Client: The target is the ribonuclease VapC from Hyphomicrobiales: MIVLDTNVISEADKPNPNAALTQWFGRQQQQELFLCGPVVMELAYGAERYLVRSGSDRYLTTLAGLQELFRGRILDFDGRSPALTGRIRALREASGHVISVQDAMIAAICIVHGATLATRNVRDFDGLDLGLVNPFEAMA

The starting nanobody is: QVQLVESGGGLVQPRGSLRLSCAASGFSVRDWTMSWYRQAPGKEREMVSTIQKYDGSTNYSDSVKGRFTISRDNAKNTVYLHMNSLKPEDTAVYYCNARLAGFNPWGQGTQVTVSS

Modelled complex:
């Protein structure tokens, strides 16, 4: 189970995406790839902003395709995730390593489900009890 | 489950015409970039034509411009390749491809043979 962060999905949707990311996707089994609620929220926010600025529903169309493809594989922000999000935020603030609300929600969902998070910004999640992969880095 | 199934290949005379179909299931062809590729014996797979998600803009390789036309029917969830003025050099296995955000499924291919 691998949860895709917003930056991974956004890059993969570009006309000419990062080569390492493209190769990484080619190695994955599609049924092991997941989204989560906070990622969908951020994608929808970006798509609606683009519609407001440009009059184009281009990214809403992309989001509709993703929601259809990931049906049954979008992890909700529920169960133990909300309380764990609060804990992560409080401990990070106390240590001087502030984490955004959205990143804390994503991390909590991944921890609760035992999922690995695929993200460009692995350092934003340092010290949390979750698996991390940066698909933008070439394999050694 | 995402699936692509090509059909319409076969044996055709030079300067003949053929229409390939790619039936998609598990996703809406409007929301994905759809392409035709081909692979001749002993050669690498090459792009033939693309129709972009959303705006439906098309692109063609130089070897097929003016002879081939890509189109889509959103109601039938199908992409077509209309091939005219066929040449022996067009002999290949033709593959349907779809792309959305890192997902890049392929069909099994359909054989097109233009007699020499």
């Amino acid at each position: 189970m691998i949860v895709l962060d917003t930056n991974v999905i956004s890059e993969a949707d570009k006309p000419n995406p990062n080569a390492a990311l493209t190769q990484w996707f080619g190695r994955q089994q599609q049924q092991e790839l997941f989204l989560c609620g906070p990622v969908v929220m951020e994608l929808a926010y970006g798509a609606e902003r683009y519609l407001v600025r440009s009059g184009s529903d281009r990214y809403l169309t992309t989001l509709a395709g993703l929601q259809e493809l990931f049906r049954g594989r979008i992890l909700d922000f529920d169960g133990r995730s909300p309380a764990l999000t609060g804990r992560i935020r409080a401990l990070r603030e106390a240590s001087g390593h502030v984490i955004s609300v959205q990143d804390a929600m994503i991390a909590a969902i991944c921890i609760v489900h035992g999922a690995t998070l695929a993200t460009r910004n692995v350092r934003d999640f340092d010290g949390l009890d979750l698996g991390l992969v940066n698909p933008f880095e070439a394999m050694a | 489950q995402v699936q692509l199934v090509e059909s319409g290949g076969g044996l055709v005379q030079p300067r003949g015409s053929l229409r390939l179909s790619c039936a998609a299931s598990g996703f809406s062809v409007r929301d994905w970039t759809m392409s035709w590729y081909r692979q001749a014996p002993g050669k690498e797979r090459e792009m033939v034509s693309t129709i972009q998600k959303y705006d439906g803009s098309t692109n063609y390789s130089d070897s097929v411009k003016g002879r081939f036309t890509i189109s889509r029917d959103n109601a039938k969830n199908t992409v077509y390749l209309h091939m005219n003025s066929l040449k022996p050099e067009d002999t290949a296995v033709y593959y349907c491809n779809a792309r959305l955000a890192g997902f890049n499924p392929w069909g099994q291919g359909t054989q097109v043979t233009v007699s020499s």

Consultant: Every structure and outcome here is a computational prediction, with nothing measured in an assay.

Client: Numbering each chain sequentially, the first candidate changes the binder's Q to E at position 52 in CDR2 and R to K at position 99 in CDR3. What happens?

Consultant: Q52 has no steady target contact, while R99 hydrogen-bonds to the target's K14 backbone and rests against P17. The pair is predicted to stabilize the complex and becomes the parent sequence. Neither new residue holds a steady contact, so the contacts don't explain the gain.

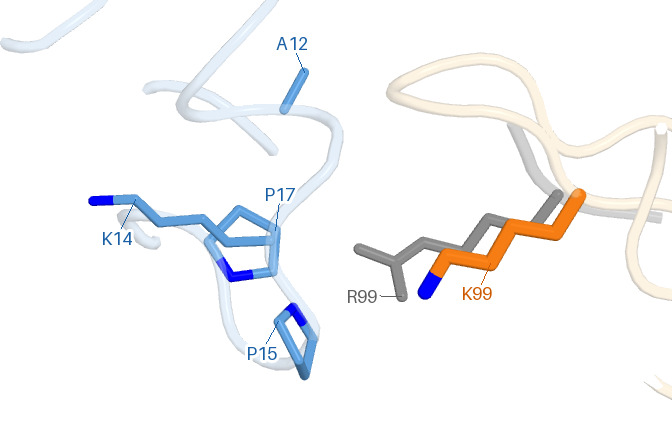
R to K at position 99 near A12, K14, P15 and P17, with the old side chain gray, the new one orange and target residues blue. Each close-up shows one of several predicted models, with close polar atoms joined by dashes; a bond that most other predictions lack is treated as absent in the text.

Client: What about F to Q at position 27 in CDR1, with K to S at position 53 in CDR2?

Consultant: F27 grazes the target's E68, and K53 forms a salt bridge with its D13. This candidate scores far above the parent sequence and replaces it. Q27 lies against target L69, S53 brushes T61, and the binder's D31 also reaches T61, though its S28 loses a hydrogen bond to E68. The salt bridge appears dispensable, but neither mutation can be credited alone.

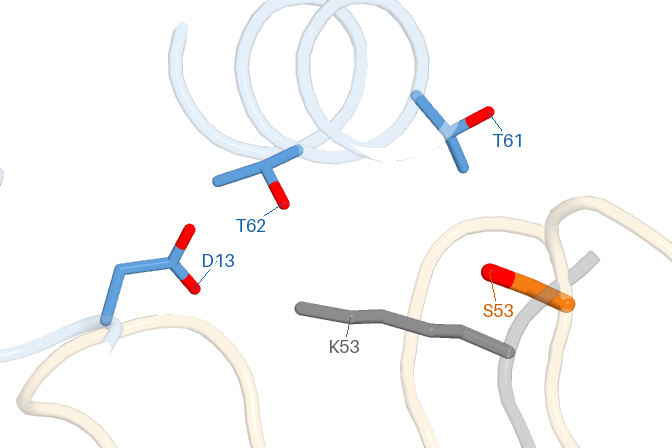
K to S at position 53, with target D13, T61 and T62.

Client: And Q to M at position 27, with S to H at position 28?

Consultant: Q27 touches target L69, and S28 makes a backbone hydrogen bond to E68. The calculation disfavors the pair. M27 only skims E68, H28 leans on it without that bond, and the binder's D31 and Y54 leave target T61. A looser fit along this helix may be responsible.

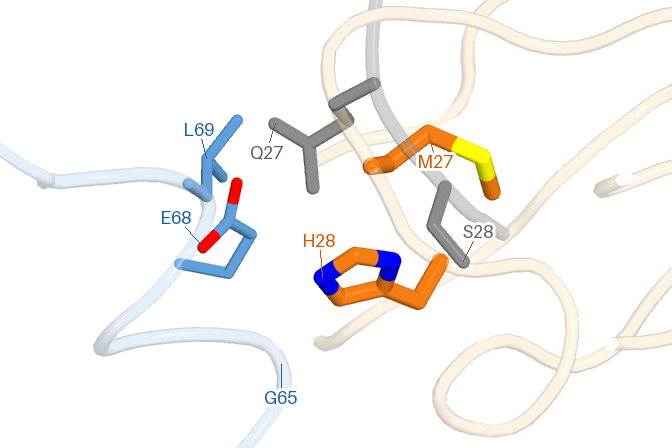
Q to M at position 27 and S to H at position 28, with target G65, E68 and L69.

Client: How does Y to S at position 54 fare?

Consultant: Y54, in CDR2, sits against the target's R58 and T61. The mutation scores below the parent sequence. Serine reaches the same two residues, but probably covers less of them than an aromatic ring does.

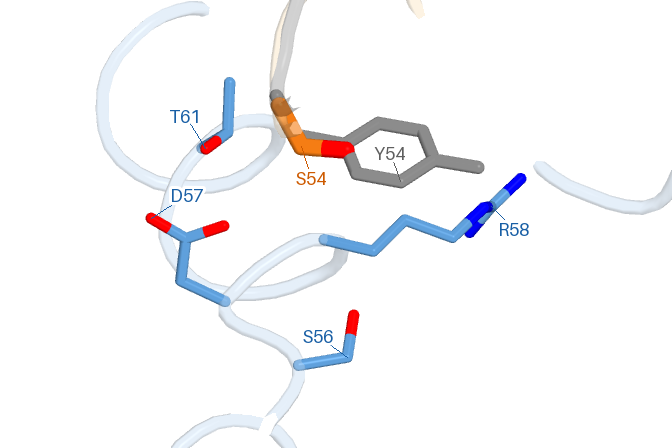
Y to S at position 54, beside target S56, D57, R58 and T61.

Client: What does D to Y at position 31 do?

Consultant: D31, in CDR1, touches target T61 and G65, with its negative charge close to that of E68. The calculation favors tyrosine, and this becomes the parent sequence. Y31 covers A64, G65 and E68, while the binder's Q27 gains a hydrogen bond to the L69 backbone and S28 gains one to E68. The likely benefit is less repulsion, plus a flat ring over the helix's small alanine and glycine.

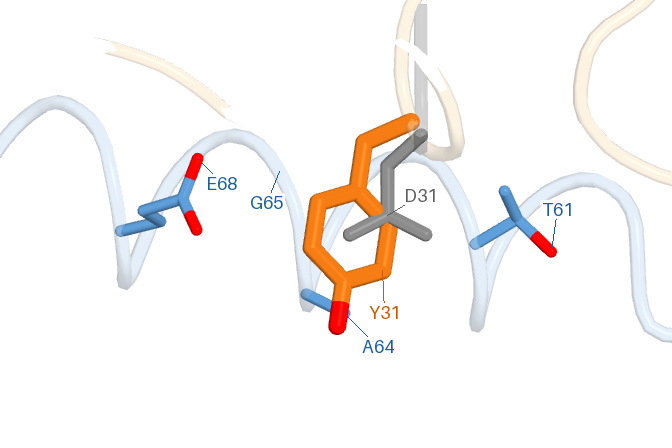
D to Y at position 31, with target T61, A64, G65 and E68.

Client: Suppose we then take Y to I at position 31?

Consultant: Y31 spans the target's A64, G65 and E68. Isoleucine is predicted to destabilize the complex greatly. It misses A64, and both newly gained hydrogen bonds disappear. The binder's R30 gains a salt bridge to E68 and L100 reaches L69, without making up the loss. Shape therefore seems to matter here, beyond simply removing a charge.

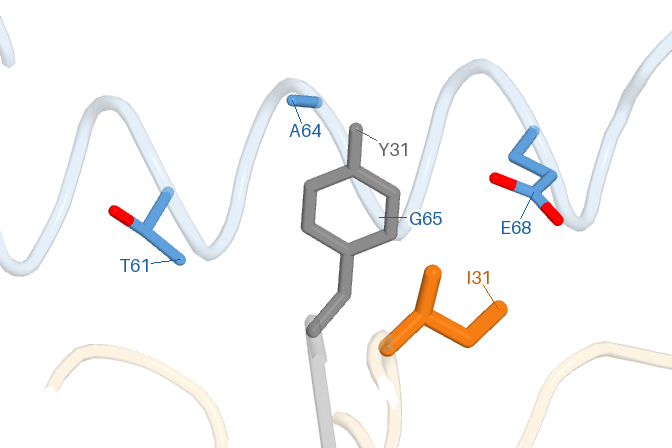
Y to I at position 31, against target T61, A64, G65 and E68.

Client: How about S to L at position 28, with Y to R at position 54?

Consultant: S28 makes two hydrogen bonds to target E68, and Y54 rests on R58 and T61. The candidate scores far below the parent sequence. L28 hardly reaches E68, and the binder's Q27 lets go of L69. R54 keeps both contacts but brings positive charge close to R58. Lost hydrogen bonds and repulsion could each contribute.

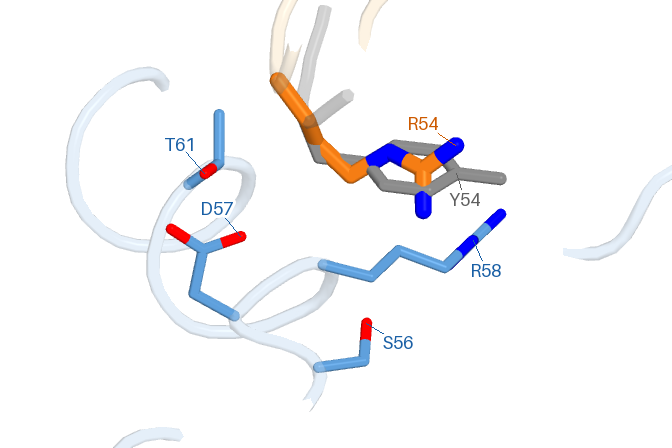
Y to R at position 54, near target S56, D57, R58 and T61.

Client: And restoring two starting residues, Q to F at position 27 and K to R at position 99?

Consultant: Q27 touches target E68 and L69 and bonds to the L69 backbone, while K99 now brushes K14 and P15. The candidate scores about level with the parent sequence, which stays. F27 just grazes E68, and R99 makes the same faint contacts as lysine. This suggests that Q27's hydrogen bond is not essential.

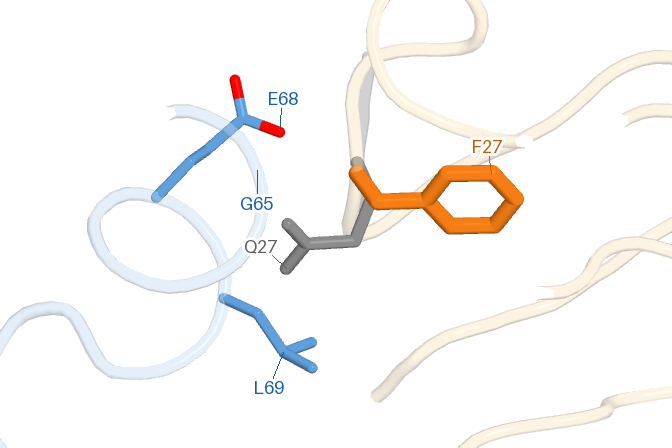
Q to F at position 27, with target G65, E68 and L69.

Client: What follows from Q to Y at position 27 and W to E at position 32?

Consultant: Both of these CDR1 residues touch target L69, and Q27 also contacts E68. The calculation strongly disfavors the pair. It finds no reliable binding arrangement, so new contacts cannot be described. Since phenylalanine seems tolerated at 27, I suspect the exchange of tryptophan for an acid beside L69, but that mutation is not isolated.

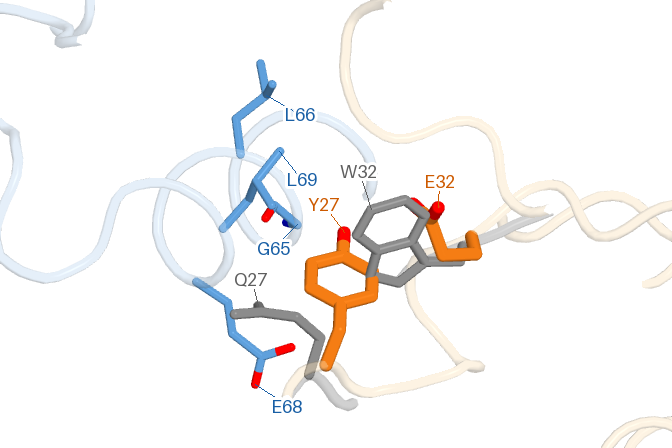
Q to Y at position 27 and W to E at position 32, with target G65, L66, E68 and L69.

Client: What about S to T at position 53, with G to L at position 102 in CDR3?

Consultant: S53 lightly touches target T61, and G102 lightly touches A12 and F25. Together the mutations are predicted to destabilize the complex. T53 settles against T61, which the binder's Y54 leaves. L102 contacts A12, P17, L21, T22 and F25, and forms a backbone hydrogen bond with A12. These added contacts don't explain the decline, though losing glycine's flexibility might strain the loop.

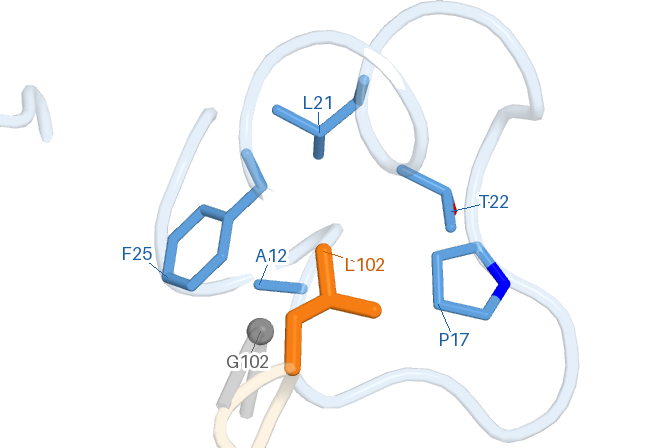
G to L at position 102, among target A12, P17, L21, T22 and F25.

Client: And Y to H at position 54, with F to P at position 103?

Consultant: Y54 lies on target R58 and T61, while F103, in CDR3, nestles among F25, Q30, L33, L69 and F70. This candidate falls far below the parent sequence. H54 keeps its contacts and hydrogen-bonds to R58, but P103 retains only Q30. The binder's L100 loses T62, G65 and L66, with W32 picking up the latter two. Vacating the mostly hydrophobic pocket is the likelier cause, although the mutations come together.

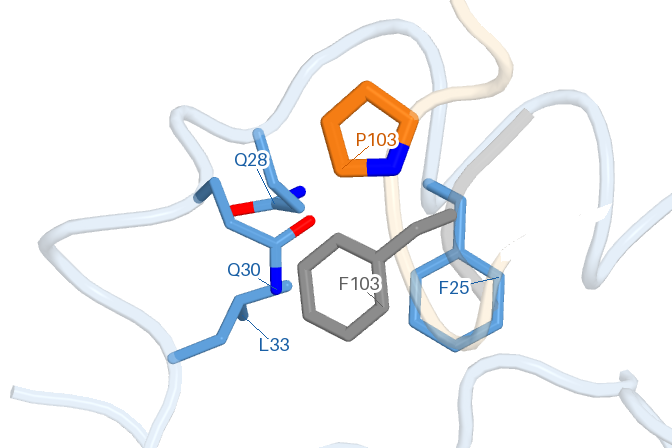
F to P at position 103, with the old binder laid onto the new pose beside target F25, Q28, Q30 and L33.

Client: How does Y to S at position 54 do alongside A to E at position 101?

Consultant: Y54 covers target R58 and T61, and A101, in CDR3, touches A12 and D13. The pair is predicted to destabilize the complex severely. S54 keeps only T61. E101 reaches I9, T62 and L66 and bonds to the D13 backbone, but sits near D13's negative charge. The binder's Q27 and S28 each lose a hydrogen bond too. Serine alone costs less, so the acid probably adds a penalty through repulsion and partial burial.

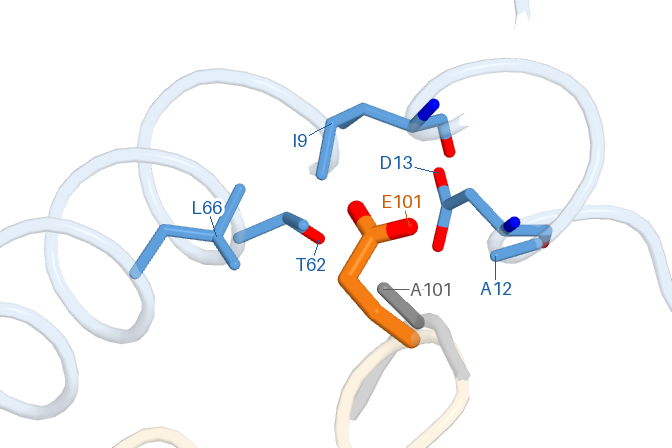
A to E at position 101, with target I9, A12, D13, T62 and L66.

Client: What about just A to V at position 101?

Consultant: A101 rests on the target's A12 and D13. The calculation has no clear preference, so the parent sequence stays. Valine adds I9 and L66, while the binder's L100 loses L66, perhaps an even trade.

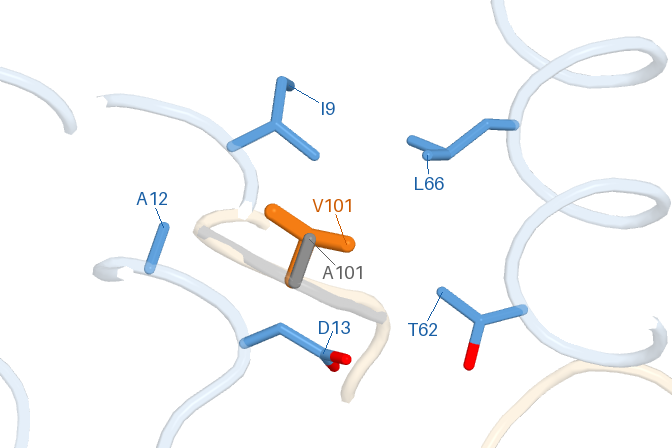
A to V at position 101, beside target I9, A12, D13, T62 and L66.

Client: And A to V at position 101 combined with Q to F at position 27?

Consultant: A101 touches target A12 and D13, and Q27 holds E68 and L69. Predicted stability is essentially unchanged, and neither mutation is carried forward. V101 again adds I9 and L66, and F27 only skims E68. Both positions appear to have some latitude.

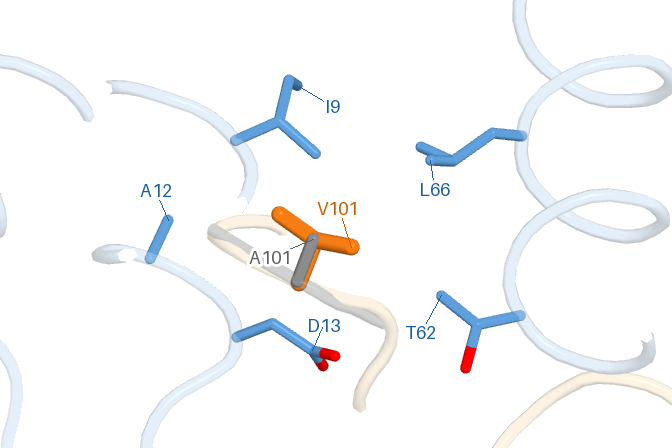
A to V at position 101 in the double mutant, with target I9, A12, D13, T62 and L66.

Client: What comes of Y to N at position 31, with S to E at position 53?

Consultant: Y31 lies across target A64, G65 and E68, and S53 brushes T61. The candidate is heavily disfavored by the calculation. N31 touches T61, A64 and G65 and hydrogen-bonds to E68, while E53 meets T61. The binder's Q27 and S28 each lose a hydrogen bond. As with isoleucine, removing the ring may unsettle CDR1, though E53 could share the blame.

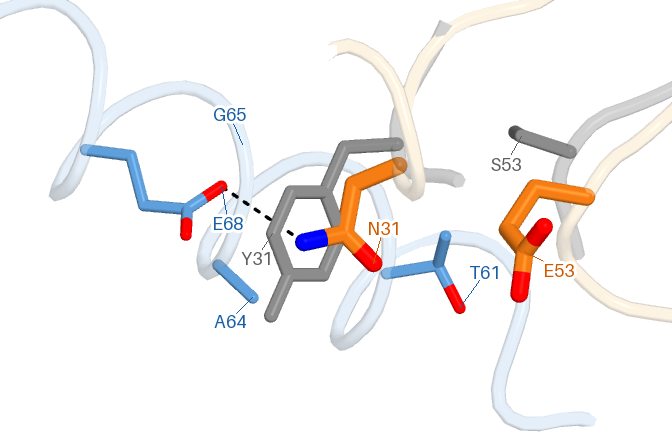
Y to N at position 31 and S to E at position 53, with target T61, A64, G65 and E68.

Client: Which design is best overall?

Consultant: The one carrying F to Q at position 27, D to Y at position 31, Q to E at position 52, K to S at position 53 and R to K at position 99. It scores far above the start, with a confidently predicted interface: QVQLVESGGGLVQPRGSLRLSCAASGQSVRYWTMSWYRQAPGKEREMVSTIESYDGSTNYSDSVKGRFTISRDNAKNTVYLHMNSLKPEDTAVYYCNAKLAGFNPWGQGTQVTVSS

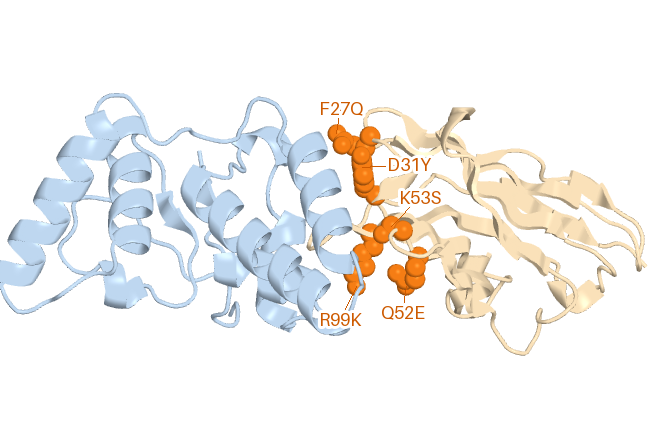
The whole final complex, with the target pale blue, the binder pale orange and side chains that differ from the start as orange spheres.

Client: So what does this target want from a binder?

Consultant: The predictions favor broad, mostly aromatic coverage of the target helix from R58 to F70. The clearest evidence is for tyrosine at binder position 31, over A64 and G65, and at 54, against R58 and T61. The favored design also keeps W32 on L69, L100 on T62, G65 and L66, F103 in the pocket around F25, and S28 hydrogen-bonded to E68, though none of these is changed alone.

On the binder, alanine or valine suits 101, glutamine or phenylalanine is tolerated at 27, and keeping S53 and G102 looks prudent. The calculation argues against placing acids near the target's D13 or E68, positive charge near R58, or non-aromatic residues where the interface rings sit. Extra contacts or a salt bridge do not by themselves improve predicted binding.